# A minibinder interface on ADP-ribosylation/crystallin J1

The starting design was a 63-residue, three-helix minibinder modelled against ADP-ribosylation/crystallin J1. All structures and outcomes described here were computed, and none was checked by experiment.

Target sequence: MNNTTILFRPIGQKELDLIVASSYTAFPPRLAYQPIFYPVLNEAYAVQIARDWNTKDQASSYVDYVTKFRVKKDFLDQYTVQTVGSSQHQEYWIPTEELAEFNANIIGKIEIIAEFRADEEKC

Starting design: NKILAFLEREFLKMAEYFEKRGRKESMKAMLIAYSILKEYYEKNPNISLEEFKLYVHKILRSQ

Computed backbone of the complex, before any changes:
């Protein structure tokens, strides 16, 4: 059994469509203006980010998702965990040219664990 | 101008980070992001620094 770390990532519909096209095996290349791929270590942090995106653009019909996936720990050990704000806001900073190798170290499939829509009913 | 100073400061910090790691594609992406964010500020000159930082965070992370 490989030693893996569970990571999360908030995504939009366009990124989800590309993940689906990869048969749930890979995150798509970053956009030309995005120097870093940001997987996060805490599920609640990913959920907060996805909800903040949805809440701040309520006039649009956008939907946001949270993904969960596993990555080989030996591969991740080359990167430093970055803490941003509170101690529960932890992420990795993966340079864009290293994303292809990152994807090759994903174990199993990328899972969709939450969905947030502008028309969701909640208090 | 606080927003332009923020952009220049953050981009120099990120440029140093990528330069130390030999990441030329990430440096190039940083320059494109700077241009996009500067144009956004020019179209929204009354935006607060805090609101601008949220937009920066979204544009750099989401797809």
């Amino acid at each position: 059994m490989n030693n893996t770390t569970i990571l999360f990532r908030p995504i939009g519909q366009k990124e989800l469509d590309l993940i689906v096209a990869s048969s749930y095996t890979a995150f798509p290349p970053r956009l030309a203006y995005q120097p870093i791929f940001y997987p996060v270590l805490n599920e609640a942090y990913a959920v907060q980010i996805a909800r903040d995106w949805n809440t701040k653009d309520q006039a649009s019909s956008y939907v946001d998702y949270v993904t969960k996936f596993r990555v080989k720990k030996d591969f991740l050990d080359q990167y430093t965990v970055q803490t941003v704000g509170s101690s529960q806001h932890q992420e990795y900073w993966i340079p864009t040219e290293e994303l292809a190798e990152f994807n090759a170290n994903i174990i199993g499939k990328i899972e969709i664990i939450a969905e947030f829509r502008a028309d969701e009913e909640k208090c | 101008n606080k927003i332009l100073a923020f952009l220049e400061r953050e981009f120099l910090k990120m440029a140093e980070y990528f330069e130390k790691r030999g990441r030329k594609e990430s440096m190039k992406a940083m320059l494109i992001a700077y241009s996009i964010l500067k144009e956004y500020y020019e179209k929204n000159p009354n935006i607060s620094l805090e609101e601008f930082k949220l937009y920066v965070h979204k544009i750099l992370r989401s797809q």

Binder helix 1 lay against target P35, I36 and W93. Helix 2 began beside target E97 and ran past target Y33, while helix 3 and the tail reached target Q34, Y38 and W53. Each design was made from, and compared with, the best design so far, called the template.

## Helix 2 along target Y33 and E97

With A33M on the binder, predicted affinity fell far below that of the template. Binder A33 had rested against target Y33, and with methionine there the binder could not be placed reliably. The longer side chain probably lacked room.

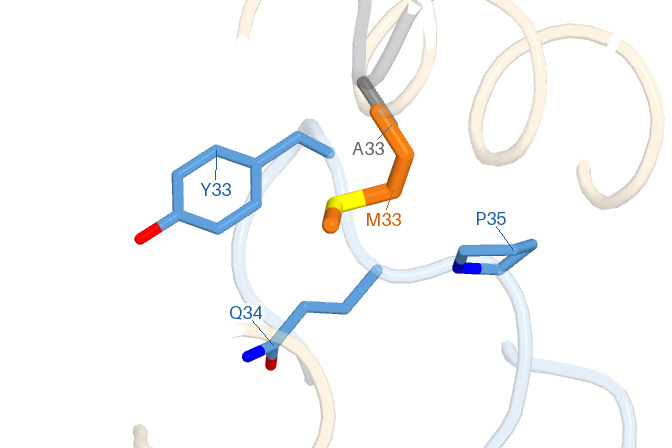
A33M laid onto the template's pose near target Y33, Q34 and P35, with the old side chain gray, the new one orange and target residues blue. Dashes in these pictures mark polar contacts in a single prediction; the description keeps to bonds found in a majority of the models.

Against the template, E25K was predicted to give a better binder. The glutamate, near the start of helix 2, had touched target E97 and made a backbone hydrogen bond to it. Lysine lay against both target T96 and E97, although binder A29 lost contact with target Q34. Replacing a negative charge beside an acidic residue plausibly relieved repulsion. This design became the template.

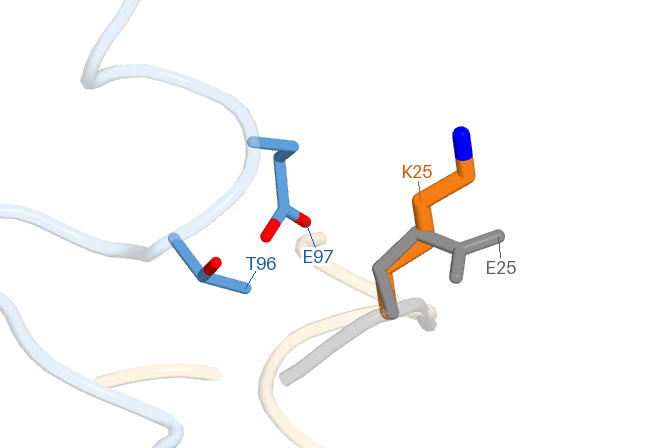
E25K beside target T96 and E97.

## Helices 1 to 3 around target Y33 through Y38

Applied together, F18A and R61W strongly disfavored predicted binding. In helix 1, F18 had covered target P35, I36 and P95. In helix 3, R61 had lain against target Y38 and W53 and formed a salt bridge with target E91. No dependable complex emerged. Losing either the ring or the charge could have been responsible, as could the bulk of tryptophan.

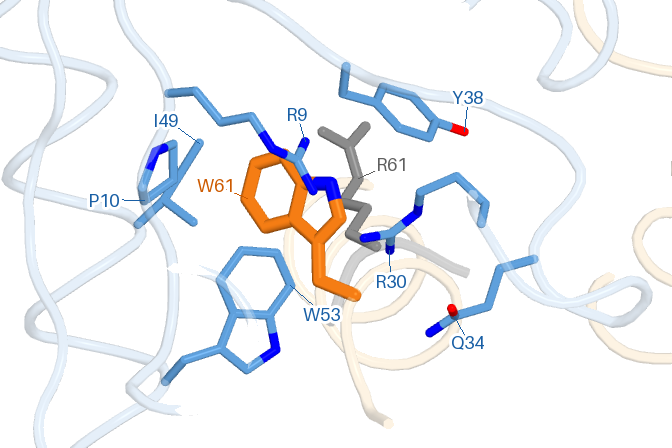
R61W among target R9, Q34, Y38 and W53.

The binder with M14I was predicted to underperform the template by a wide margin. M14 had reached from helix 1 to target I36 and W93, and the isoleucine design found no convincing position. A shorter, branched side chain may have followed that surface less well than flexible methionine.

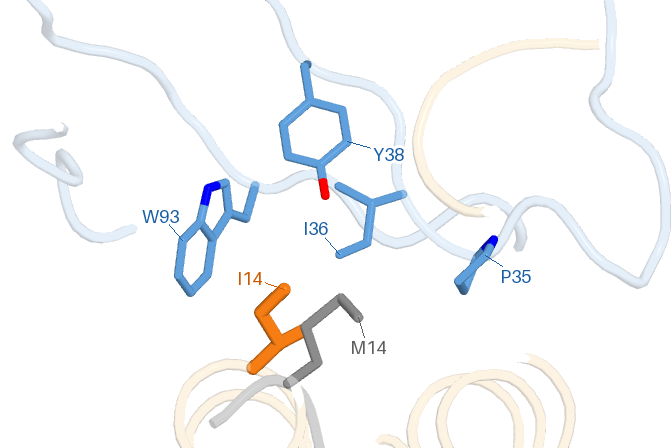
M14I near target P35, I36, Y38 and W93.

Computed affinity after A33T stood far below that of the template. The binder's placement again became uncertain once the alanine against target Y33 was replaced. Threonine is much smaller than methionine, so the two results suggested very little spare room on this face of helix 2.

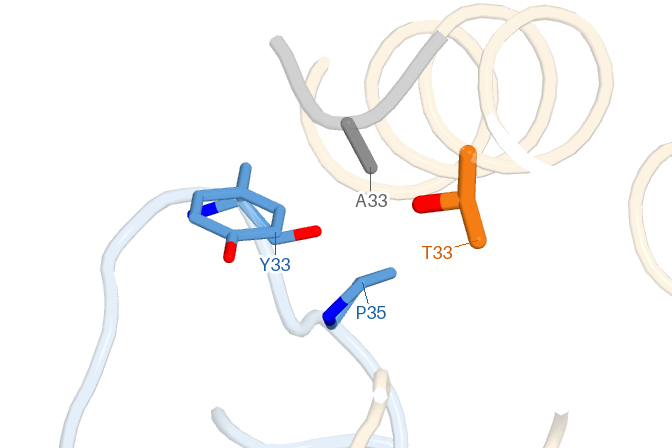
A33T next to target Y33 and P35.

With M14I and K25E on the binder, predicted affinity decreased relative to the template. Binder I14 still touched target I36 but no longer reached target W93, while binder E25 gave up target T96 and put an acid back beside target E97. Binder A29 and H57 gained contacts with target Q34 and W53, respectively. The contacts did not clearly explain why this pair cost less than M14I alone.

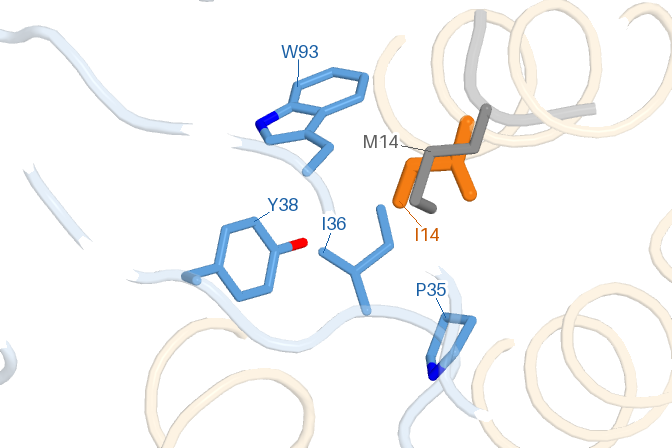
M14I in the double edit, with target P35, I36, Y38 and W93.

## The first loop and its flanks at target P95 through E98

Against the template, R23H with A33Y was predicted to leave a much poorer binder. Loop residue R23 had lain along target P95, E97 and E98, forming a salt bridge with E98. The new design had no trustworthy binding geometry. Crowding by tyrosine would fit the earlier results at binder position 33, but the two edits were not separated.

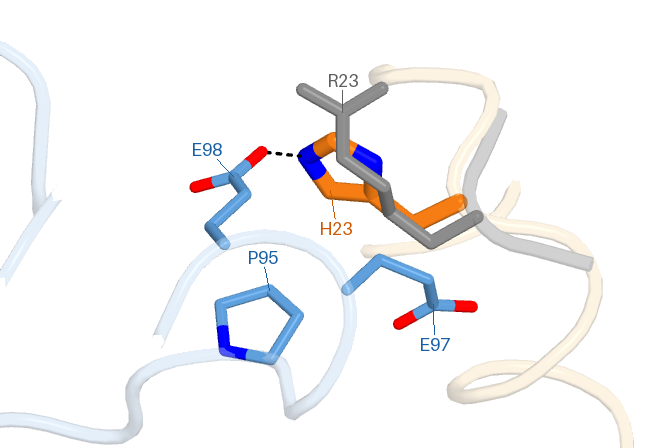
R23H beside target P95, E97 and E98.

Applied to the template, F18Y and R23L heavily disfavored modelled binding. One edit added a hydroxyl to the ring facing nonpolar target P35, I36 and P95, and the other removed the charge that had paired with target E98. The complex was too uncertain to show which mattered.

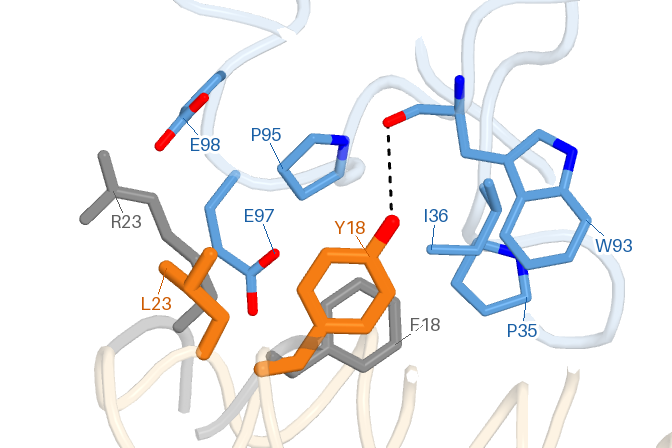
F18Y and R23L with target P35, I36, W93, P95, E97 and E98.

The binder with K25R was predicted to fall far short of the template. Lysine had fitted against target T96 and E97, whereas arginine yielded no reliable arrangement. Positive charge alone was apparently insufficient, and the broader guanidinium group may have suited the site poorly.

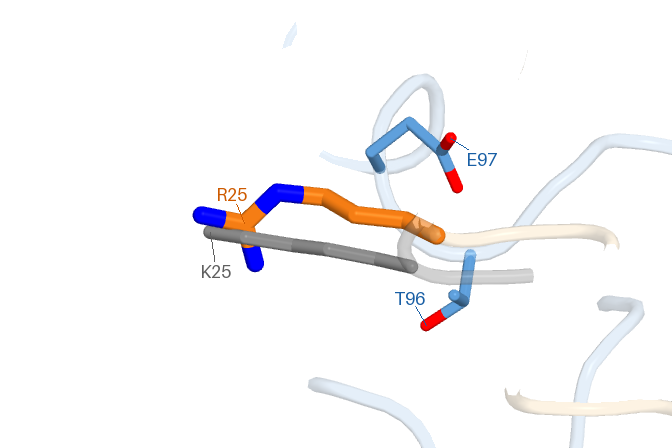
K25R laid onto the template's pose beside target T96 and E97.

## The helical faces toward target W93, Y33 and Y38

Predicted affinity after K13S and I32A stood far below that of the template. In helix 1, serine lost the lysine's contact with target W93, while in helix 2 alanine still touched target Y33, as isoleucine had. Binder Y17 also lost its packing and hydrogen bond with target W93, and binder F18 left target P35. This suggested a loosened helix 1, though neither edit could be singled out.

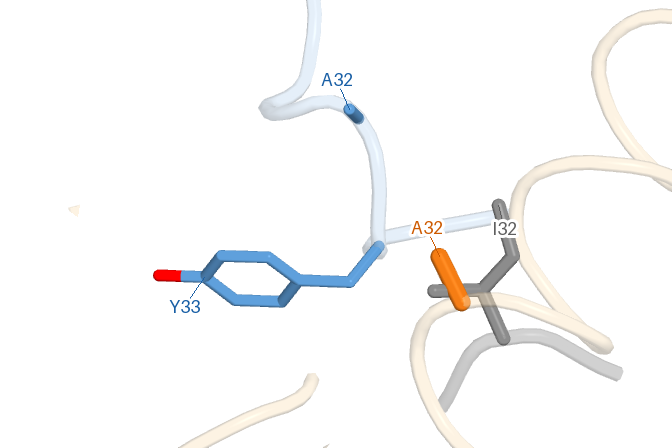
I32A next to target A32 and Y33.

With L60F on the binder, computed affinity dropped sharply relative to the template. In helix 3, L60 had only grazed target Y33 through I36 and Y38, yet the phenylalanine design could not be positioned with confidence. The space around the leucine may have been too tight for a rigid ring.

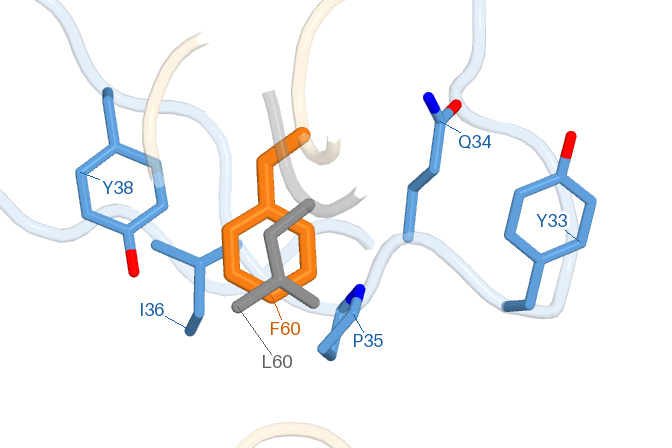
L60F facing target Y33, Q34, P35, I36 and Y38.

## The tail and nearby helices at target Q34 and W53

Against the template, S62R was predicted to give a far better binder. In the tail, arginine kept the serine's backbone hydrogen bond to target Q34 and its contact with target W53, and added a salt bridge to target D64. Binder R61 also gained a backbone hydrogen bond to target R30. Reaching the acid with a long, positive side chain probably drove the gain. This design became the template, carrying E25K and S62R.

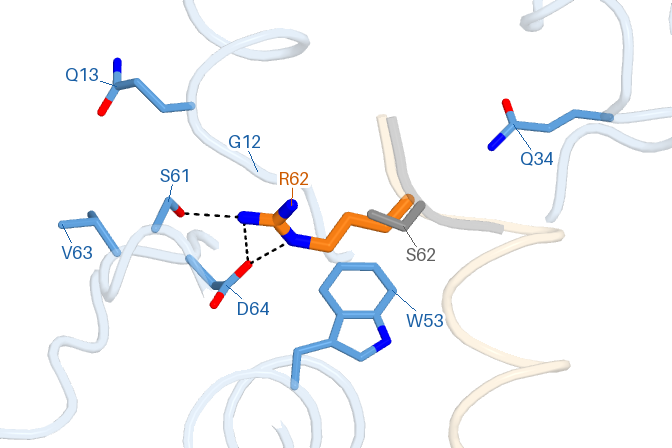
S62R among target Q34, W53, V63 and D64.

Applied to the new template, A29Q and R62G disfavored predicted binding. Glycine kept the backbone bond to target Q34 but lost target W53 and D64. In helix 2, A29 had touched target Y33 and P35. Glutamine spread across target A32, Q34, P35 and T96, hydrogen bonding to T96 and to the target backbone at L31 and Q34. Elsewhere, binder R21 gained a hydrogen bond to target Q78, while binder S26 and K58 lost packing against target P35 and W53, respectively. The gains apparently did not cover the losses.

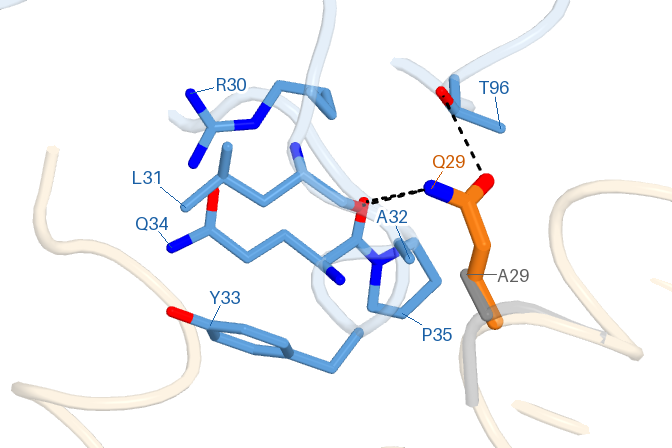
A29Q with target L31, A32, Y33, Q34, P35 and T96.

The binder with R62G alone was predicted to underperform the template severely. Without the side chain that had engaged target W53 and D64, it had no well-defined placement. The milder loss in the preceding design suggested that A29Q had partly compensated, though that edit was never tested with R62 retained.

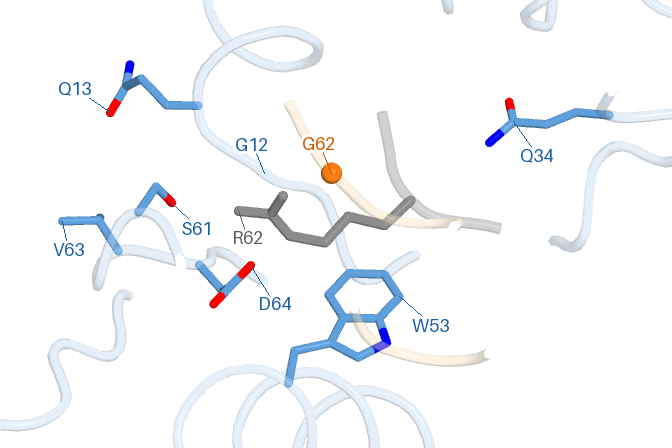
R62G laid onto the template's pose near target Q34, W53 and D64.

Modelled affinity after L54Q and L60H, both in helix 3, stood far below that of the template. Binder L54 had leaned on target K56, which glutamine only brushed. Histidine pressed against target P35 and Y38 more closely than leucine had, and the binder shifted. Binder S26, M30 and H57 gained contacts, but binder Y17 lost its hydrogen bond to target W93 and contact with target P95, and binder F18 left target P35. A ring at position 60 may have displaced the binder, consistent with L60F, although L54Q could have contributed.

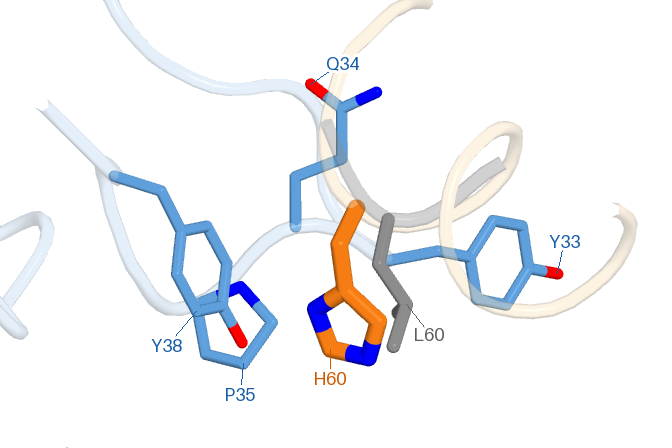
L60H beside target Y33, Q34, P35 and Y38.

With M14Y and R62Y on the binder, predicted affinity decreased greatly relative to the template. Binder Y14 retained contact with target I36 and added a hydrogen bond to target Y38. Binder Y62 kept the backbone bond to target Q34 and lay against target R9, P10, I49 and W53, but the salt bridge to target D64 was gone. Binder H57 and Q63 also lost target I49 and E15, respectively. Aromatic packing may have been a poor exchange for the charge pair, but neither edit was tested alone.

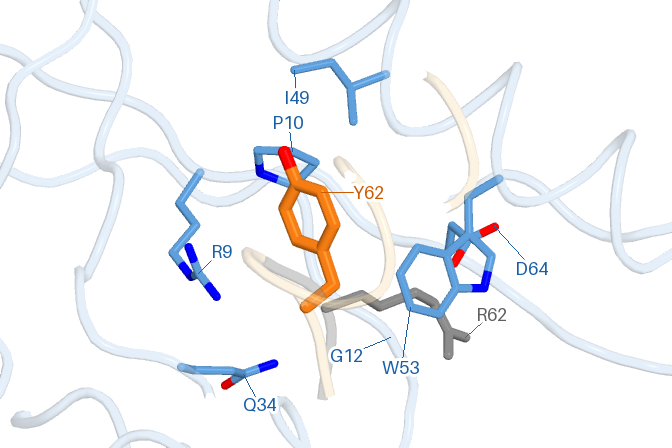
R62Y among target R9, P10, Q34, I49, W53 and D64.

## Contacts around target Y33 and P95

Against the template, I36V with I59H was predicted to leave a far poorer binder. Both isoleucines, in helices 2 and 3, had touched target Y33, and the edited design gave no credible complex. Shortening one and making the other polar may have weakened the nonpolar cover over that ring.

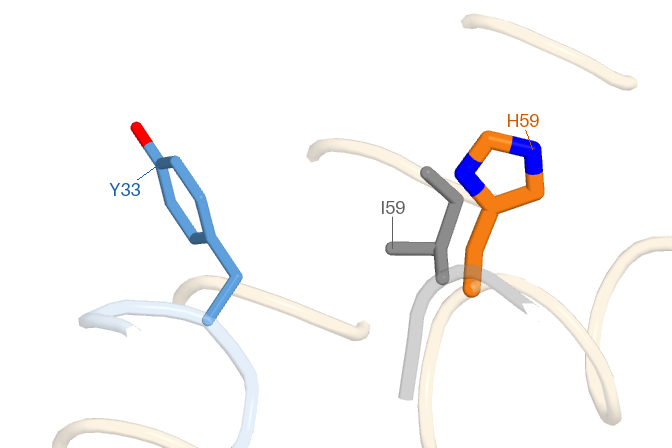
I59H next to target Y33.

Applied to the template, R23S and I59F favored predicted binding. Serine in the binder loop kept target P95 but gave up target E97 and the salt bridge to target E98. Phenylalanine preserved the isoleucine's contact with target Y33 and backbone bond to target Q34. Binder R21 gained a hydrogen bond to target Q78, and binder R62 added contact with target Y62 and a hydrogen bond to the backbone of target V63. Aromatic packing or a less crowded loop could have helped, but the credit could not be divided. Both edits were kept.

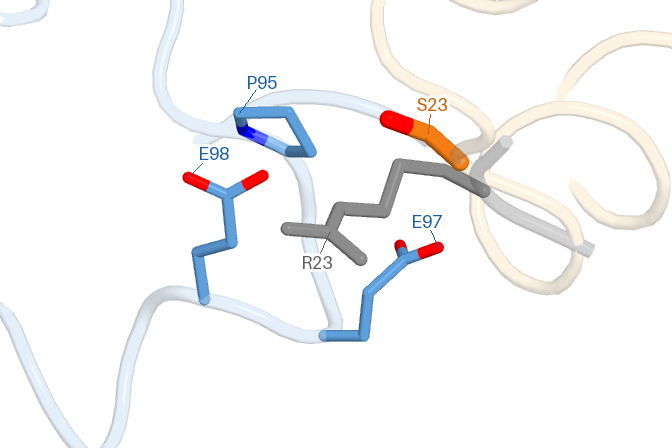
R23S beside target P95, E97 and E98.

## The whole interface

The best design carried R23S, E25K, I59F and S62R. It was predicted to bind far better than the starting design, and its interface was modelled with confidence.

Final design: NKILAFLEREFLKMAEYFEKRGSKKSMKAMLIAYSILKEYYEKNPNISLEEFKLYVHKFLRRQ

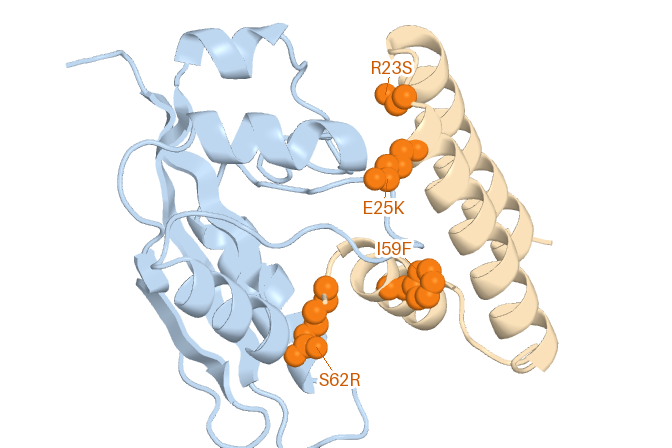
The final complex, with the target pale blue, the binder pale orange and side chains that differ from the start as orange spheres.

The predictions favored a closely fitted nonpolar center. Binder M14, Y17 and F18 covered target P35, I36, W93 and P95, while binder I32, I36 and F59 met target Y33 alongside a small alanine at binder position 33. Around that center they favored positive side chains near target acids: binder K25 by target E97, R61 with E91 and especially R62 with D64. Binder position 23 could be serine, at least alongside F59, in a design where binder R21 paired with target E98.

The predictions argued against enlarging binder A33, placing isoleucine at position 14, using glutamate or arginine at 25, putting a ring at 60, or removing the arginine at 62. With less certainty, because the edits came in pairs, they also favored leaving binder K13, F18, I32, I36, L54 and R61 unchanged.